# Mutating a nanobody against a Lysobacter DUF2845 protein

The target is a DUF2845 domain-containing protein from Lysobacter, possibly represented here by a single domain.

Target sequence: MFAFTLLAASSAQAAESYAFGNRVLTVGDTAGKLVELAGSPVHKEPVENKFGAHEAERWEFRRDDKTLLVTIRDGKVYQIDEVY

The binding site lies mostly on β-strands, where charged side chains mix with nonpolar ones, and extends onto loops. The binder is a nanobody (VHH).

Starting design: EVQLLESGGGEVQPGGSLRLSCAASGFTFSNYLMSWYRQAPGKQREWVSTILSSGRTNYAESVKGRFTISRDNAKNTLYLQMSSLRAEDTAVYYCATKIPRFDGDRLDAEDYWGQGTLVTVKP

Numbering is sequential along each chain and follows no antibody scheme. All structures and outcomes are computed rather than measured, with each mutation assessed from a model of the complex.

In the starting model, the nanobody's CDR3 loop sets F102 against target V47, N49, E55, A56, T71, R73 and Y78. Binder D103 and D105 form salt bridges with target K50 and R73, respectively. In CDR2, S53 and S54 hydrogen-bond to the target patch of H43, E45 and E60. Each mutant is made from, and compared with, the best design so far.

## N58R, D105Y and A109D

Together, N58R, D105Y and A109D are predicted to be damaging. The mutant cannot be placed reliably on the target. Tyrosine lacks the charge that pairs binder D105 with target R73, which is one plausible cause. Binder N58 only brushes target V83 and Y84, and binder A109 has no stable partner, but their replacements may also contribute.

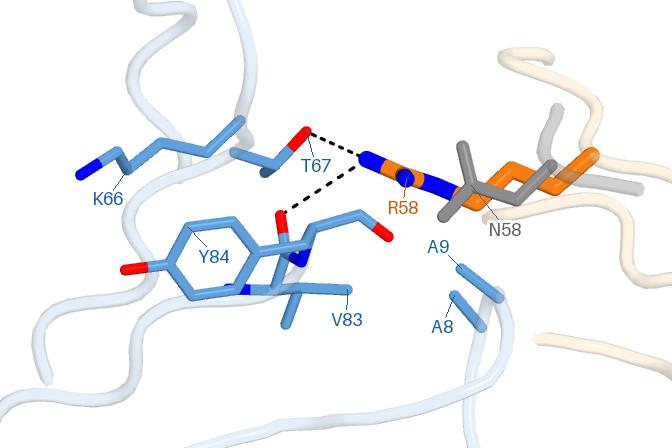
N58R near target K66, T67, V83 and Y84, with the old side chain gray, the new one orange and target residues blue. Throughout, dashed lines are the polar contacts of just the one model drawn; the description keeps to bonds found in a majority of the models.

## L107H

With L107H, predicted binding is reduced. The original CDR3 leucine lightly touches target V47, T71, Y78 and Q79, whereas the histidine mutant has no well-defined binding mode. This partly nonpolar patch may suit leucine better than a polar ring.

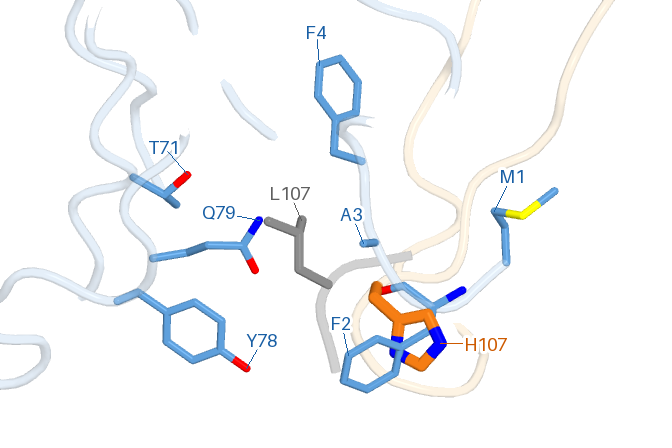
L107H, overlaid on the earlier design's pose, near target T71, Y78 and Q79.

## A109I

A109I is predicted to be tolerated, with no clear gain. Alanine at this CDR3 position makes no lasting contact, and isoleucine merely grazes target L6, probably burying too little surface to matter. The starting design is kept.

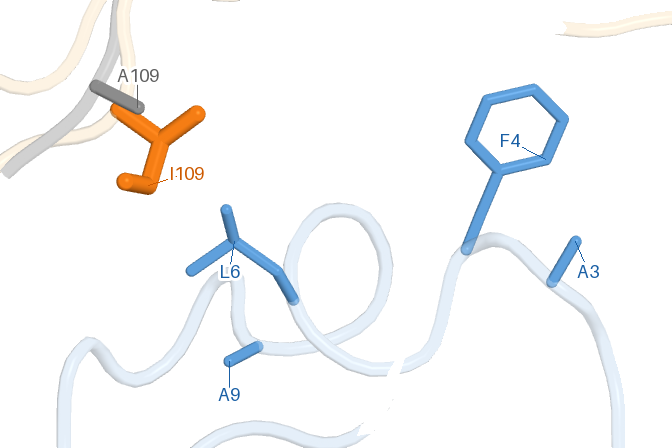
A109I with target A3, F4, L6 and A9.

## F102Y, D103E and D111L

The mutant carrying F102Y, D103E and D111L underperforms in silico, and its position on the target is uncertain. Tyrosine adds a hydroxyl to the closely surrounded binder F102 ring, glutamate lengthens the side chain paired with target K50, and leucine removes a charge near target L7. Any of these could be responsible, even the conservative ones.

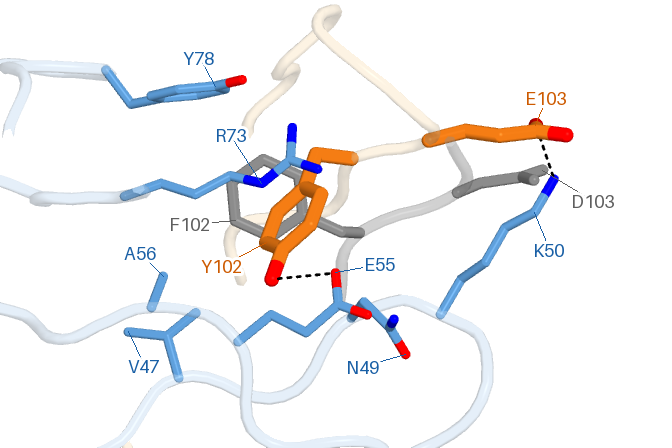
F102Y and D103E among target V47, N49, K50, E55, R73 and Y78.

## T50K, K98Y and D103L

Combining T50K, K98Y and D103L gives a predicted loss. No convincing complex emerges, so only the old contacts offer clues. Leucine cannot replace the salt bridge from binder D103 to target K50, while the other mutations alter bulk and charge beside target L7. These effects cannot be separated.

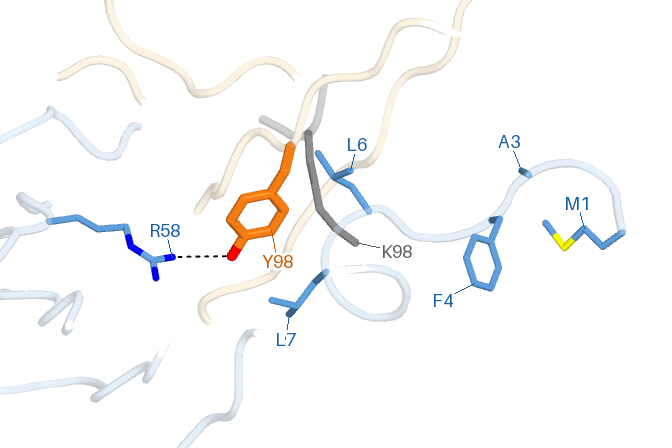
K98Y near target F4, L6, L7 and R58.

## Y32R, T50N and T97S

Y32R, T50N and T97S are jointly predicted to destabilize the complex. The original contacts are faint: binder Y32 with target P46, and binder T50 and T97 with target L7. They do not explain why the mutant lacks a dependable docking position.

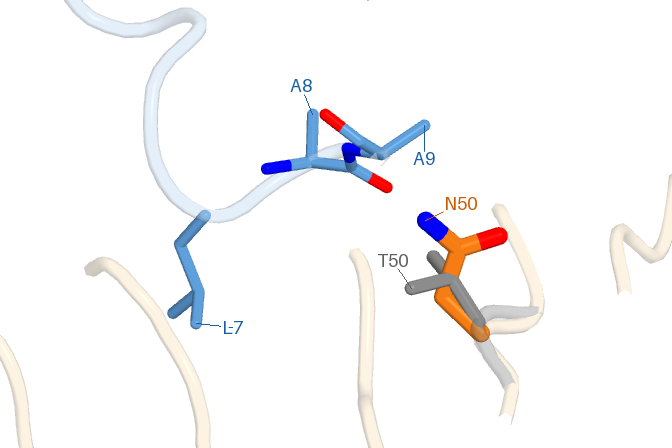
T50N, superimposed on the earlier design's pose, beside target L7, A8 and A9.

## R56Y

R56Y is predicted to be advantageous. The CDR2 arginine packs against and hydrogen-bonds to target T67, but also holds its positive charge close to target R62. Neutral tyrosine instead rests against that R62, suggesting that relief from repulsion outweighs the lost bond. The nanobody shifts, bringing its P100 against target R58 and its L107 against target T71. This mutant becomes the best design so far.

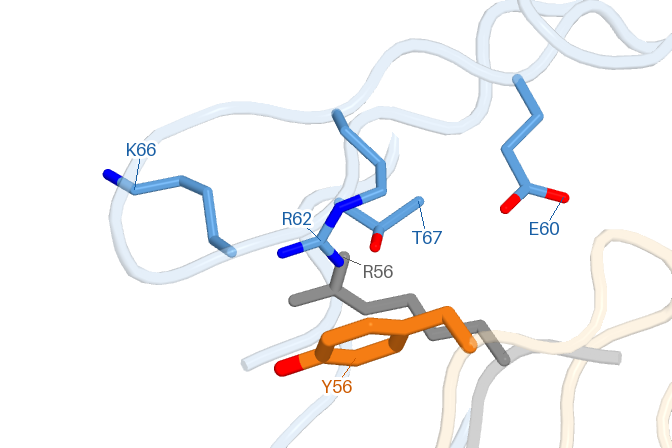
R56Y with target E60, R62, K66 and T67.

## A109S

A109S leaves predicted binding essentially unchanged. Neither alanine nor serine contacts the target consistently, so the added hydroxyl apparently finds no partner there. The best design so far still carries R56Y alone.

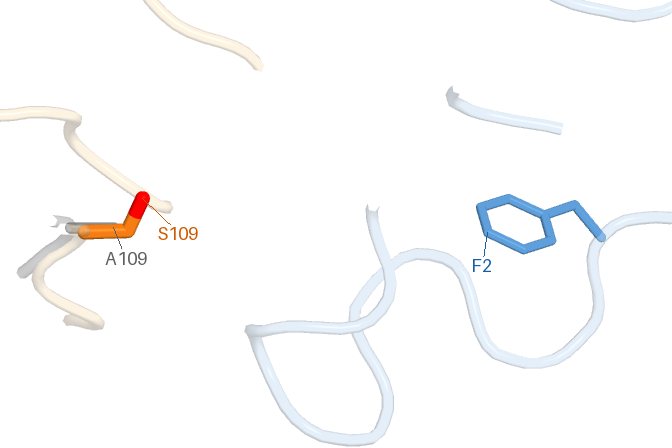
A109S and target F2.

## K98V, P100Q and A109S

K98V, P100Q and A109S together bring a large predicted gain. Binder P100 lies against target V47 and R58, whereas glutamine hydrogen-bonds to that arginine, which a proline side chain cannot do. Valine replaces a lysine that by now has no steady contact, and lightly touches the nonpolar target L7.

The nanobody shifts again, gaining backbone hydrogen bonds between its N31 and target R58 and between its L107 and target Y78. Binder S53 loses its bond to target H43, and binder L107 its packing against target T71 and Q79. Since A109S alone is neutral, the other mutations are likelier contributors, although neither is isolated. All three are carried forward.

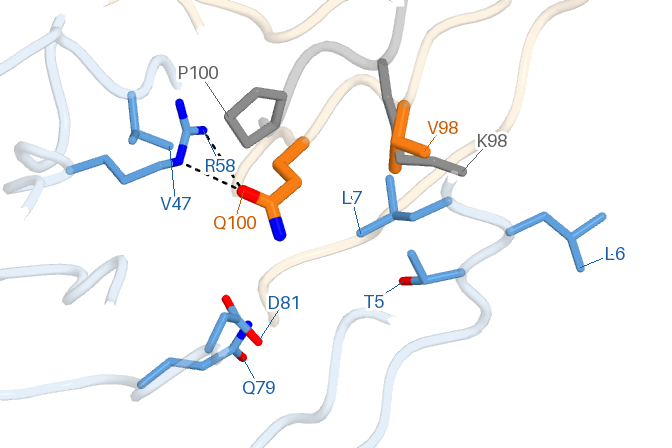
P100Q and K98V with target L7, V47, R58, Q79 and D81.

## Y32W, R106T and S109N

Predicted binding is reduced by Y32W, R106T and S109N. Tryptophan lies more fully against target R58 than tyrosine does, and the framework gains contacts with target L6 and S10. Binder T106 and N109 only skim the target. Meanwhile, binder Q100 and L107 lose their hydrogen bonds to target R58 and Y78, and binder R101 leaves target K50. The new contacts seem insufficient to repay these losses.

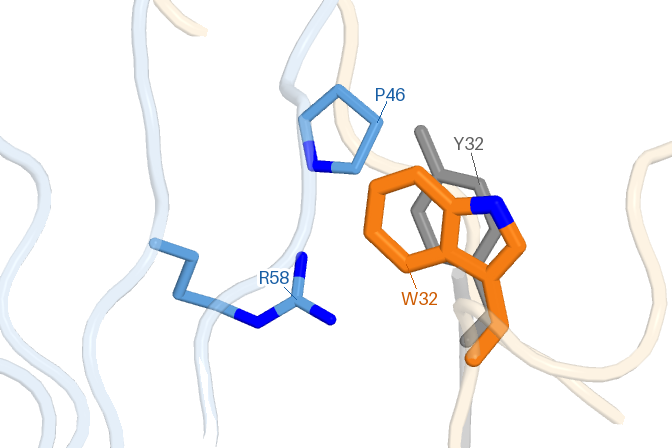
Y32W beside target P46 and R58.

## S53N

S53N performs about as well in silico as the best design so far and is not adopted. The longer asparagine settles against target H43 and E45, which serine now scarcely reaches. Closer contact with these polar residues may be worth little without a new hydrogen bond.

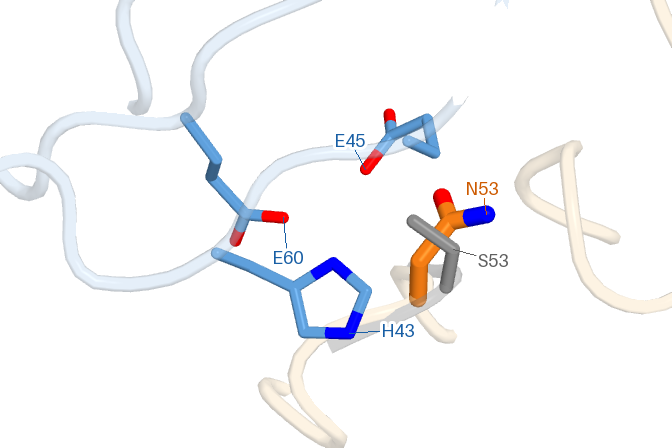
S53N with target H43, E45 and E60.

## Q100L, D105R and D111F

The combination of Q100L, D105R and D111F is predicted to be severely damaging, with no trustworthy bound arrangement. Leucine cannot keep the hydrogen bond to target R58, and arginine puts a positive charge where aspartate pairs with target R73. Both are plausible causes, but replacing binder D111, which has no persistent contact, may matter too.

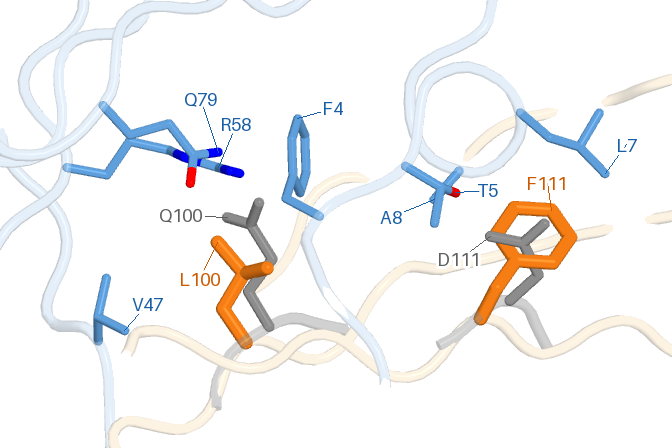
Q100L and D111F near target F4, L7, V47 and R58.

## D105W

On its own, D105W causes a large predicted loss. The aspartate provides a salt bridge to target R73 and a backbone hydrogen bond with target Y78; with tryptophan, the model finds no reliable fit. Lost charge, added bulk or both could explain this, consistent with the earlier mutants containing D105Y and D105R.

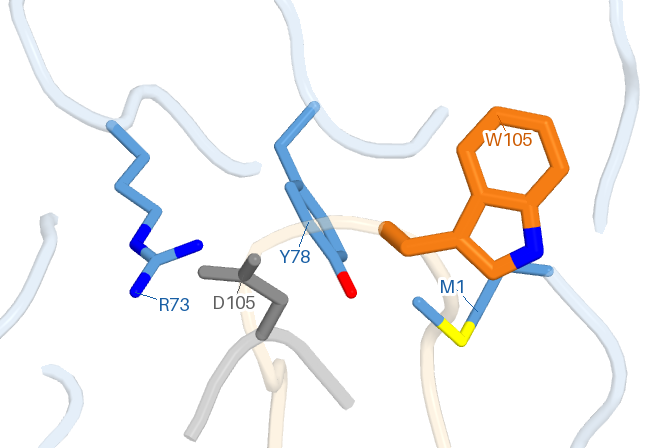
D105W, laid onto the earlier design's pose, with target M1, R73 and Y78.

## D111Y

D111Y is predicted to destabilize the complex greatly, leaving its geometry unresolved. Contacts do not explain this, because the aspartate has no stable partner on the target. It might help maintain the shape of CDR3, but that is conjecture.

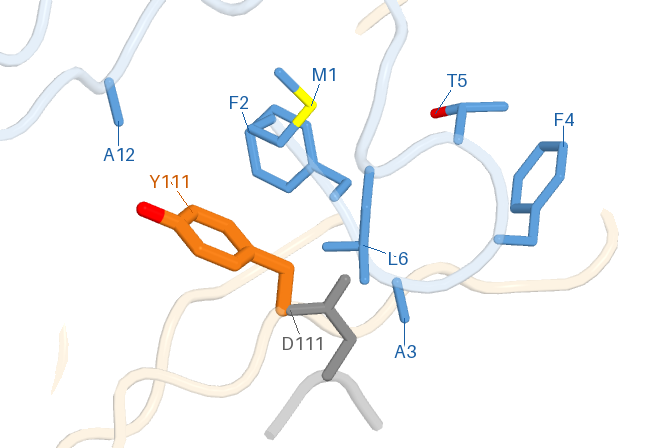
D111Y near target F2, F4, T5 and L6.

## Y56R, V98K and Q100R

The mutant with Y56R, V98K and Q100R underperforms in silico by a wide margin. Binder R56 regains its hydrogen bond to target T67 but again approaches the like charge of target R62. Binder K98 finds no steady partner, and binder L33 loses contact with target L7. Binder R100 trades the bond to target R58 for a salt bridge with target D81. One new ion pair apparently cannot offset adding positive charge to an arginine-rich site.

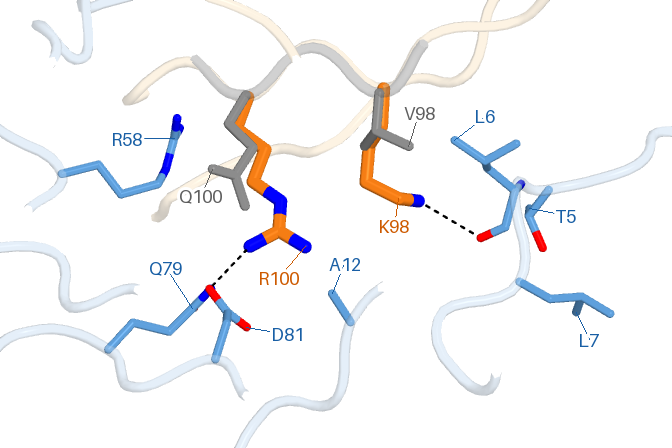
Q100R and V98K with target L7, R58, Q79 and D81.

## Y56I

Y56I is predicted to be tolerated but no better, so tyrosine stays. Isoleucine exchanges firm packing against target R62 for glancing contacts with target V42, E60, R62 and T67. New contacts from binder S54, N58 and V98 may compensate. The similar outcome suggests that avoiding positive charge here matters more than having an aromatic ring.

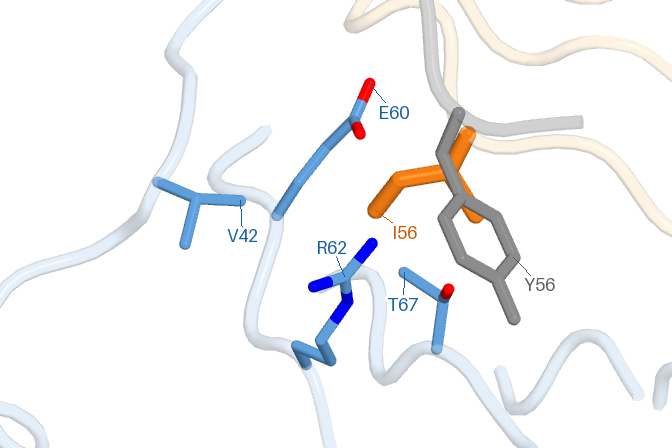
Y56I among target V42, E60, R62 and T67.

## The final design: R56Y, K98V, P100Q and A109S

The best design overall carries R56Y, K98V, P100Q and A109S. It far outperforms the starting design in silico, although its modelled interface is only moderately certain.

Final design: EVQLLESGGGEVQPGGSLRLSCAASGFTFSNYLMSWYRQAPGKQREWVSTILSSGYTNYAESVKGRFTISRDNAKNTLYLQMSSLRAEDTAVYYCATVIQRFDGDRLDSEDYWGQGTLVTVKP

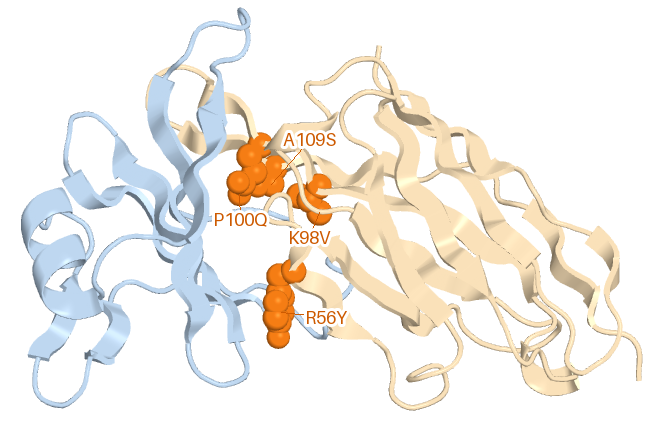
The final complex, with the target pale blue, the binder pale orange and side chains that differ from the start as orange spheres.

## What this target wants from a binder

The predictions favor an interface centered on CDR3. Binder F102 supplies a closely packed aromatic ring, while its backbone pairs with that of target E48 and K50. Aspartates at binder positions 103 and 105 complement target K50 and R73, and leucine at 107 lies against target Y78. Single mutations support keeping binder D105, L107 and, for unclear reasons, D111; the case for F102 and D103 rests on contacts and combined mutations.

Around this core, the models prefer neutral binder side chains: tyrosine or isoleucine at 56 beside target R62 and, as a pair, valine at 98 near target L7 and glutamine at 100 bonded to target R58. They disfavor positive charge facing the target's arginines and bulky aromatics at binder positions 105 and 111. Slightly more contact at binder position 53 or 109 brings no predicted benefit.